The target is an Ig-like domain-containing protein from Methanobrevibacter.

Target sequence: KLNINLEPGEYILTATDPLTGLQMSYNITVLPVLFADNLEMKYKDGSTFNTLVLNGEGKPLANAKVTFNVNGVFYTKYSNSSGIAKLNINLMAGEYIITSEYDGMRISNTITIKD

Starting nanobody sequence: QVQLVETGGGLVQPGGSLRLSCTASGFNLKNDMMNWVRQAPGKGLEWLSGIIGIGGFTYYADSVKGRFTISRDNAKNTLYLQMNSLQPDDTAVYFCAKERDDDNEYGSYNWDSYYWGQGTQVTVSS

Backbone model:
Amino acid sequence: KLNINLEPGEYILTATDPLTGLQMSYNITVLPVLFADNLEMKYKDGSTFNTLVLNGEGKPLANAKVTFNVNGVFYTKYSNSSGIAKLNINLMAGEYIITSEYDGMRISNTITIKD
Amino acid sequence: QVQLVETGGGLVQPGGSLRLSCTASGFNLKNDMMNWVRQAPGKGLEWLSGIIGIGGFTYYADSVKGRFTISRDNAKNTLYLQMNSLQPDDTAVYFCAKERDDDNEYGSYNWDSYYWGQGTQVTVSS
Repeated sequence: KLNINLEPGEYILTATDPLTGLQMSYNITVLPVLFADNLEMKYKDGSTFNTLVLNGEGKPLANAKVTFNVNGVFYTKYSNSSGIAKLNINLMAGEYIITSEYDGMRISNTITIKD
Repeated sequence: QVQLVETGGGLVQPGGSLRLSCTASGFNLKNDMMNWVRQAPGKGLEWLSGIIGIGGFTYYADSVKGRFTISRDNAKNTLYLQMNSLQPDDTAVYFCAKERDDDNEYGSYNWDSYYWGQGTQVTVSS
């Protein structure tokens, strides 16, 4: 069993038998596990920023520890049974970058808040 | 406040089709996972299908895969379930459901943590 911690993409794994030197190559497709939409909201409208976590089979991953970074401040939320981690947004009007992180994978999105 | 209203149930003959609708208010469907669940007479709740707002991923229970199709219309904030090849065993009250937005970090994987509509009755009878 090989643990893989790679960015989404396609990779070639080559395994070498240390006794015989035989090499075998395998194609690996690493699927994205994090998904999120940019958020547009009005100040104090109660909106959340939402990040979806899927497992390697494309199914919702519950209880995933998601760390959000907004303006250098970190917030930790756990995904629900639907795989969604939600962060309530109470920032002043403006534009912000939010980064969601799970298990070393990161995505970044914009939050636009209007008066 | 979250409200869910199911419509479209009725009486249908075996082999027939129905399309259920669930109109949502108080939240945007695009931000949540929406589910269809049914309860047959004298039975427990059975999850049927789900659609995740982010990305539009769909999932089906084996019992309905190939016969039921979940979809949504984000502009109308409405969830649909197209049910084909209906059989008497499909007789049930059908609900749409959404997980509550509470901050439950230890997770709740039971139906007590969901918003439900009032349900719509589907009866399949020869």

All structures and binding outcomes here are computed predictions, and none has been measured in an experiment.

Design 1 makes the substitutions Y59F/Y109T in the starting nanobody, and the predicted effect is negative. Y59, in CDR2, lies against target G58, K59 and P60 and hydrogen bonds to the G58 backbone, while Y109, in CDR3, rests on target A62 and S81. Phenylalanine lacks the hydroxyl for that bond and threonine has no ring, so either loss could matter. The variant cannot be placed reliably on the target, and the start remains the running best.

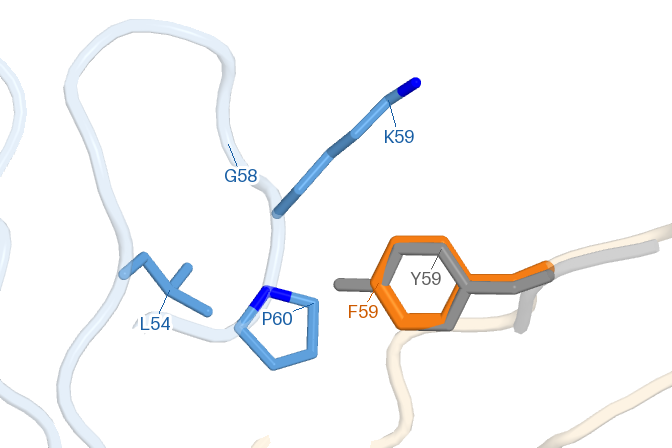
Y59F beside target G58, K59 and P60, with the old side chain in gray, the new one in orange and target residues in blue. Each close-up shows one of several predicted models, with close polar atoms joined by dashes; the text follows the consensus of the predictions, so the two can differ.

Design 2, E99Y/Y109T, is predicted to weaken binding. E99 in CDR3 hydrogen bonds to target N80, S81 and S82, including the backbone of both serines. A carboxylate suits a loop so rich in donors, and tyrosine probably cannot reproduce the arrangement. However, the new pose is uncertain, and Y109T may share the blame.

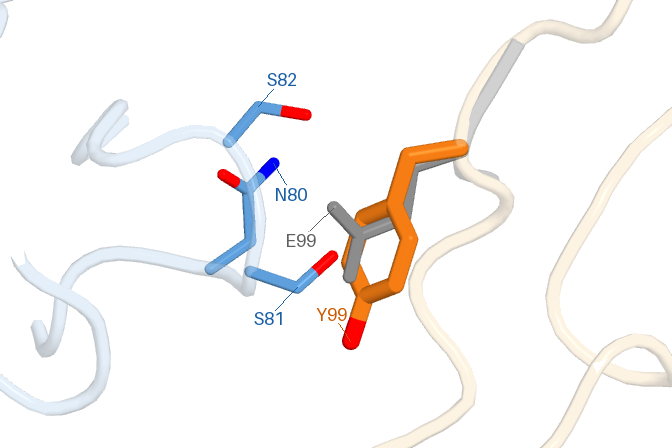
E99Y laid onto the earlier design's pose, near target N80, S81 and S82.

With F57V/Y109N, design 3 is expected to be a weaker binder than the start. F57 in CDR2 covers a hydrophobic patch formed by target F35, L52 and L54. Valine is also nonpolar but has much less reach, and asparagine removes the ring at binder position 109. No dependable complex emerges, so lost packing is only a likely explanation.

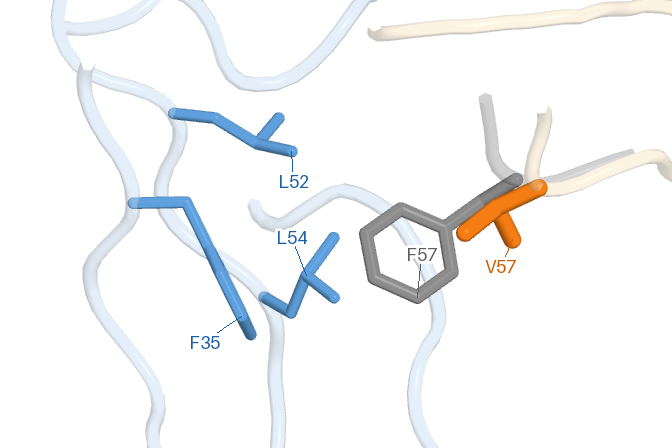
F57V superimposed on the earlier pose, with target F35, L52 and L54.

Design 4 carries Y109F alone, which is predicted to be neutral. Where tyrosine meets target A62 and S81, phenylalanine makes no consistent contact. This suggests that the hydroxyl and those contacts contribute little in this background. The start stays as the running best.

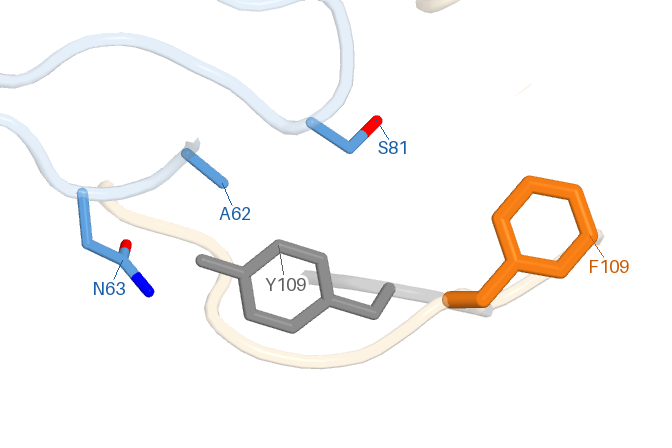
Y109F with target A62, N63 and S81.

In design 5, I52V/G107E is predicted to be deleterious. I52 in CDR2 sits against target L52 and P60, and G107 in CDR3 only grazes target N63. Valine trims a carbon from a hydrophobic contact, while glutamate adds bulk and charge at a flexible position. Without a trustworthy pose, it is hard to say how either is accommodated.

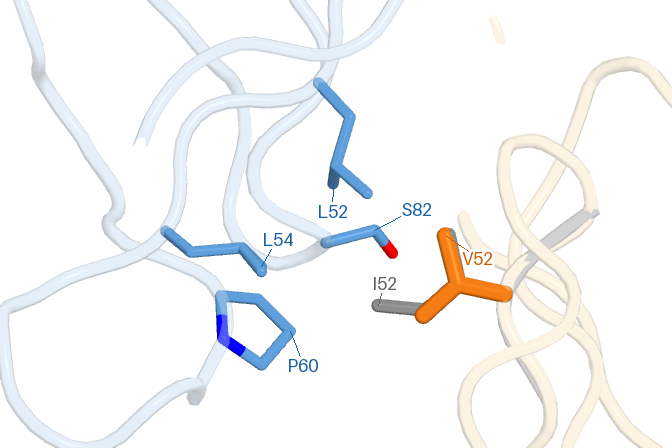
I52V among target L52, L54, P60 and S82.

Design 6 is N31Q/I52V, and its predicted effect is negative. N31 in CDR1 makes marginal contact with target N50, I84 and K86, and glutamine extends the same amide by one carbon. The variant's placement is unresolved. A repeated setback with I52V hints that the full isoleucine matters, although another substitution accompanies it both times.

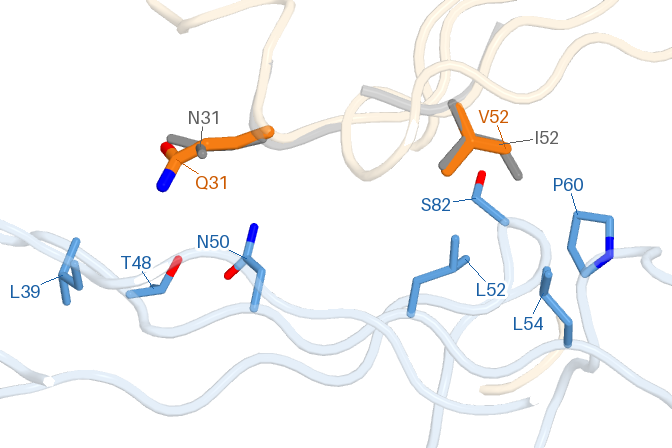
N31Q and I52V, with target residues including N50, L52 and P60.

M33F/Y109A, in design 7, is predicted to weaken binding. M33 in CDR1 leans on target S82, and a rigid phenyl ring may fit there less easily than flexible methionine. Alanine also strips away most of the side chain at binder position 109. There is no reliable structure to help distinguish these effects.

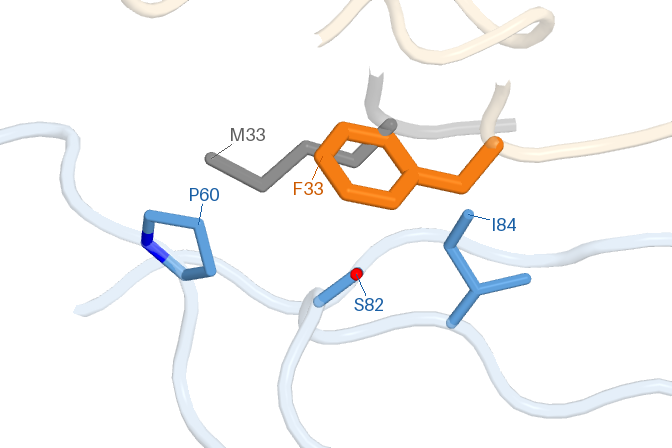
M33F near target P60, S82 and I84.

Design 8 introduces K30R/Y59Q and is expected to bind more weakly. K30 in CDR1 only brushes target D37, and arginine keeps its charge. Y59Q looks like the larger change, since glutamine can hydrogen bond but offers no aromatic face to target K59 and P60. That reading rests on the old contacts, as the new ones cannot be assigned.

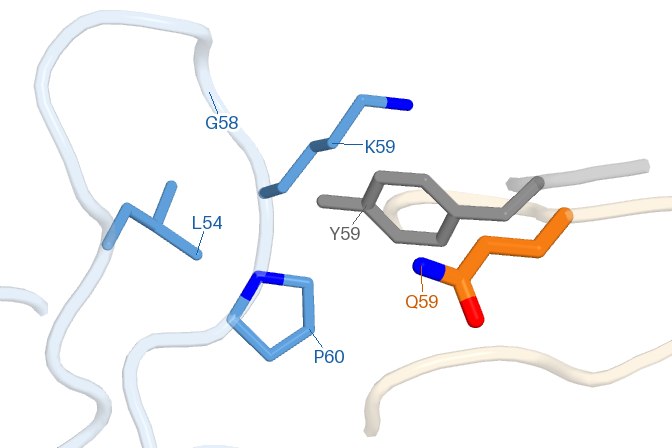
Y59Q alongside target L54, G58, K59 and P60.

For design 9, Y59F/G107F, the predicted effect is negative. The hydroxyl that bonds to the target G58 backbone is removed again, and a large ring replaces glycine near target N63. No clear binding mode results. Each design so far that alters binder Y59 has fared worse, though none alters it alone.

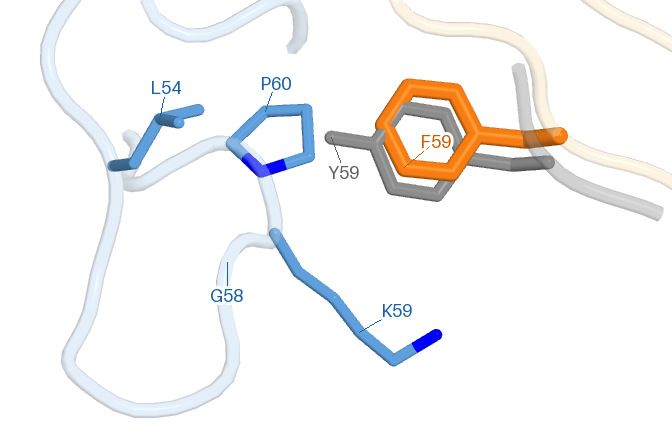
Y59F and the target loop residues G58, K59 and P60.

Design 10, F57I/Y109V, is predicted to be deleterious. Both aromatic rings give way to smaller, branched side chains, and the docking becomes uncertain. As with valine earlier, isoleucine may cover target F35, L52 and L54 less well than phenylalanine does. Losing the ring beside target A62 and S81 is another plausible cause.

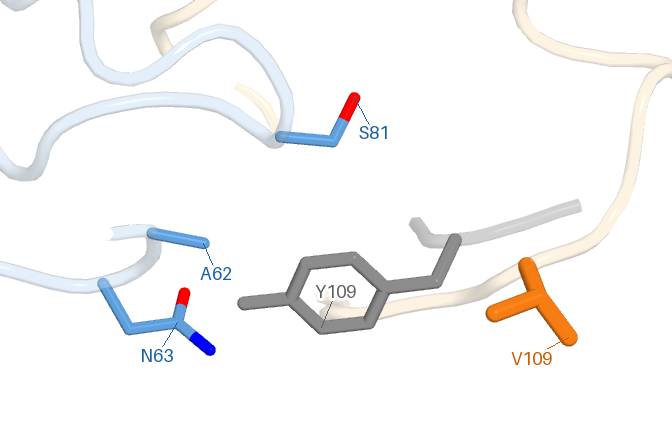
Y109V overlaid on the earlier pose, with target A62, N63 and S81.

Design 11 makes the single substitution G107H, which is predicted to strengthen binding. Glycine offers only a glancing contact with target N63, whereas histidine settles against target N80. Its polar ring probably fills space in a way that suits this polar surface. Binder Y59 loses its packing against target G58, but the design still comes out ahead and becomes the running best.

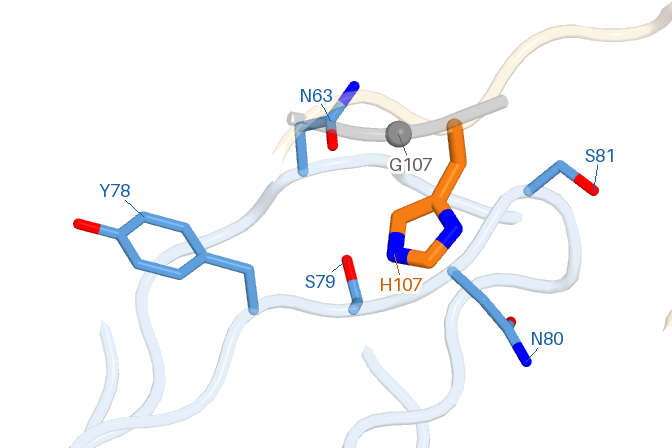
G107H with target N63, Y78, S79, N80 and S81.

Adding N31D/D101W gives design 12, which is expected to be a stronger binder. In the running best, binder N31 hydrogen bonds to target N50, and aspartate keeps that bond while adding close packing. In CDR3, tryptophan gives up the D101 salt bridge to target K86 but still lies against that lysine, whose long aliphatic stem suits an indole ring.

Elsewhere, binder D103 gains a salt bridge to target K77 and binder Y106 meets target Y78, while binder E99 loses its bond to the target S82 backbone. The benefit could come from either substitution, perhaps through this adjustment of CDR3. Both are carried forward in the new running best.

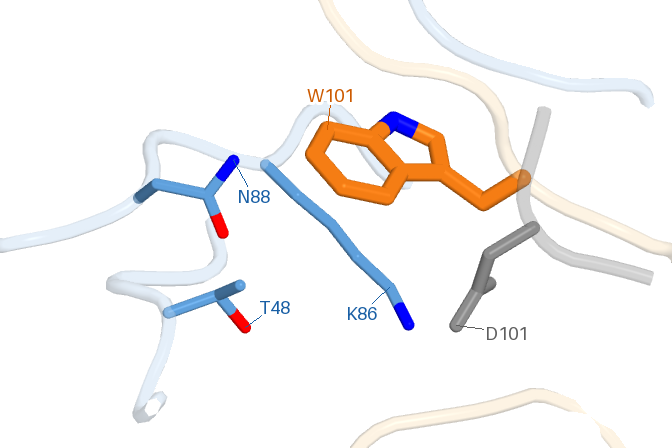
D101W near target T48, K86 and N88.

Design 13 tries Y109W, with essentially no predicted change. By now, binder Y109 contacts target A62, N63, N80 and S81 and hydrogen bonds to the target S79 backbone. Tryptophan retains only the S81 contact. That so much can go at no evident cost suggests these particular contacts are dispensable, at least while an aromatic ring remains. Design 12 stays as the running best.

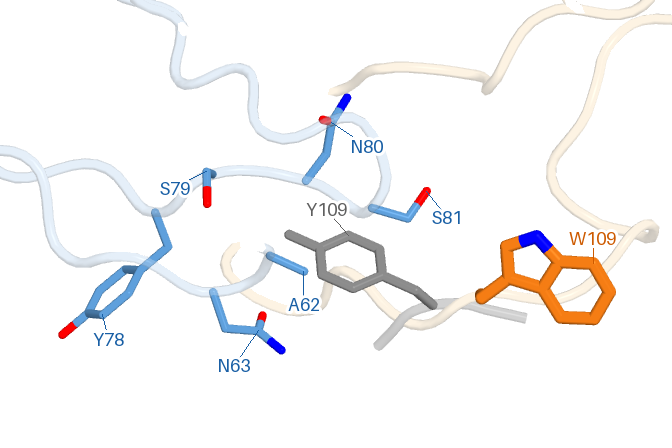
Y109W beside target A62, N63 and Y78 through S81.

In design 14, E99R/Y106F is predicted to be strongly deleterious. Binder E99 nestles against target N80 and S81 and hydrogen bonds to the serine's side chain and backbone. Arginine is longer, reverses the charge and donates hydrogen bonds where glutamate accepts them. Y106F only removes a hydroxyl from a CDR3 ring touching target N63 and Y78. E99R is therefore the likelier cause, but it is not isolated, and the variant has no credible pose.

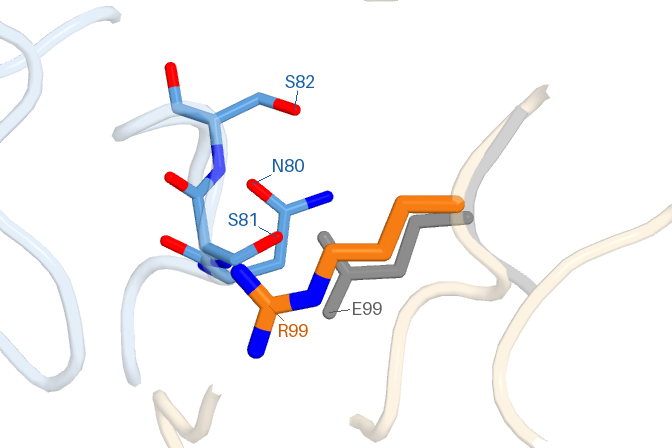
E99R placed on the earlier design's pose, with target N80, S81 and S82.

Design 15 changes one residue, I54M, and is expected to be a much weaker binder. I54 in CDR2 fits against target F35, N50, T51 and L52, whereas with methionine the nanobody no longer finds a well-defined position. Both residues are hydrophobic, so the site appears to select for shape, preferring compact, branched isoleucine to a longer, more flexible chain.

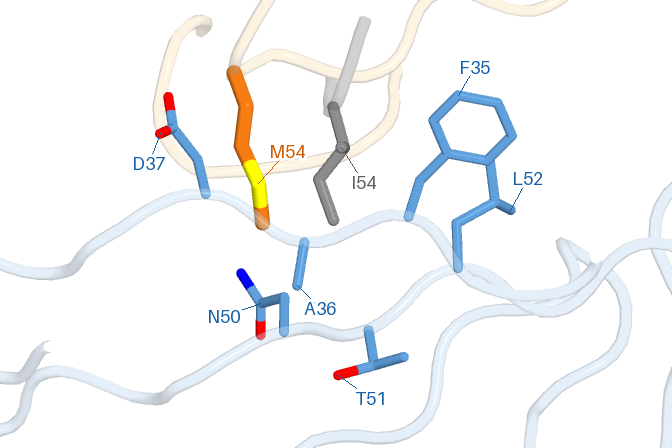
I54M among target residues including F35, N50, T51 and L52.

N104S/Y109F, in design 16, is predicted to strengthen binding greatly. N104 in CDR3 has no persistent target contact, and serine only just reaches target Y78. F109 loses the tyrosine's bond to the target S79 backbone and most of its packing, keeping a faint touch on target S81. Meanwhile, binder E99 regains hydrogen bonds to the side chain and backbone of target S82, binder H107 adds contact with target S79, and binder Y106 leaves target Y78.

The substituted residues' own contacts do not explain the gain, which may reflect better seating of the rest of CDR3. Y109F alone was neutral earlier, but in a different background, so the credit cannot simply go to N104S. This design becomes the running best.

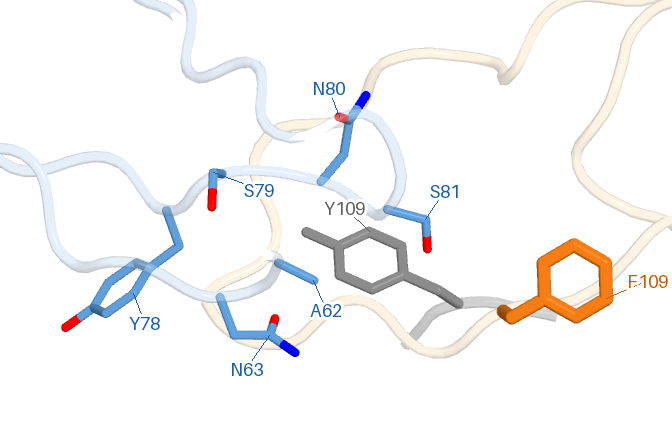
Y109F shown with target A62, N63, S79, N80 and S81.

Design 17 restores two starting residues through W101D/H107G, and the predicted effect is strongly negative. In the running best, W101 spreads across target N80, A85 and K86. H107 lies along target Y78, S79 and N80, hydrogen bonds to the Y78 backbone, and uses its own backbone to bond with target N63.

After reversion, aspartate makes no stable contact, not even its original salt bridge, and glycine merely skims target S81. Binder D103 also loses target K77, and binder Y106 loses target N63. The larger side chains seem to support the surrounding loop, although their shares cannot be separated here. Both stay in the running best.

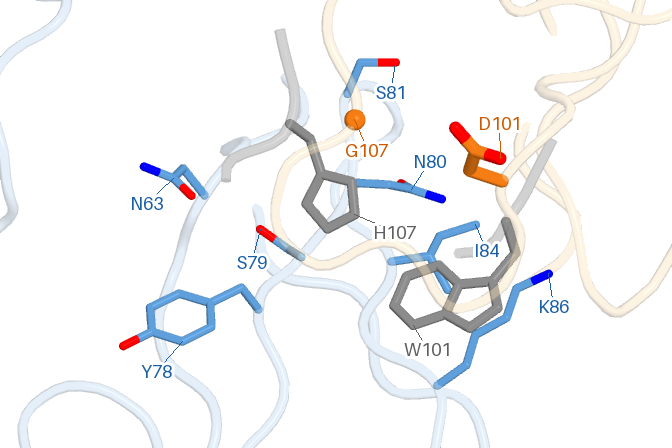
W101D and H107G, with target residues including N63, Y78, N80 and K86.

Design 18, I52N/F57Y, is predicted to weaken binding sharply. Binder I52 contacts target L52 and P60, and binder F57 covers target F35, L52 and L54. Both substitutions bring polar groups to this nonpolar patch, where they would probably shed water without finding good hydrogen bond partners. The modelled complex is too uncertain to confirm this.

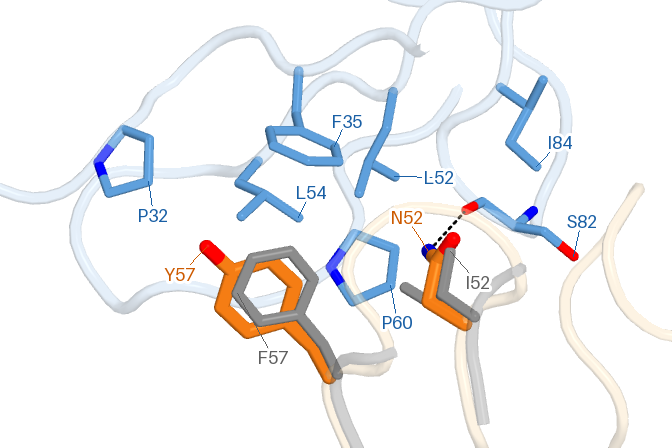
I52N and F57Y near target F35, L52, L54 and P60.

The best design overall is design 16, which carries N31D/D101W/N104S/G107H/Y109F. It has a confidently modelled interface and is expected to be a far stronger binder than the start.

Final sequence: QVQLVETGGGLVQPGGSLRLSCTASGFNLKDDMMNWVRQAPGKGLEWLSGIIGIGGFTYYADSVKGRFTISRDNAKNTLYLQMNSLQPDDTAVYFCAKERWDDSEYHSFNWDSYYWGQGTQVTVSS

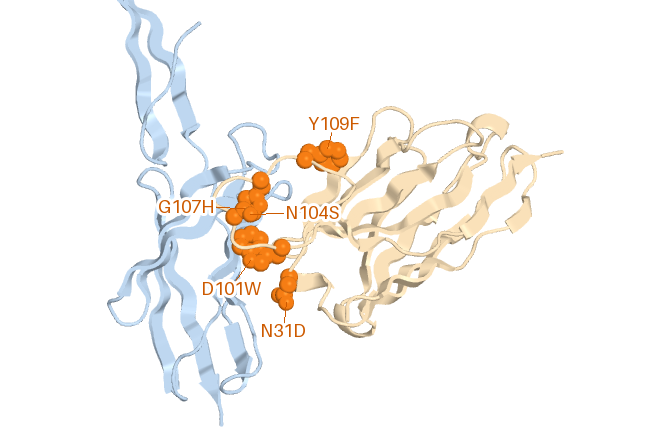
The whole final complex, with the target in pale blue, the binder in pale orange and side chains that differ from the start as orange spheres.

Against this target, the predictions favor a binder that pairs a closely fitted hydrophobic CDR2 with polar and aromatic contacts from CDR3. On the target patch around F35, L52, L54 and P60, that means branched isoleucines at binder positions 52 and 54, phenylalanine at 57, and a tyrosine at 59 that reaches the target G58 backbone. The evidence is cleanest for I54, since the others change only in pairs.

Along target K77 to K86, the favored binder has E99 accepting hydrogen bonds from the serine loop, H107 against Y78 to N80, W101 against K86, and D103 paired with K77. From CDR1, D31 bonds to target N50, D32 pairs with target K86, and M33 rests on target S82. Binder position 109 tolerates each of tyrosine, phenylalanine and tryptophan, and does best as phenylalanine together with S104.

The predictions argue against methionine at binder position 54 and, with the caution due to paired substitutions, against smaller or more polar residues at 52 and 57, replacing Y59 or E99, nonaromatic residues at 109, and giving up W101 and H107 together.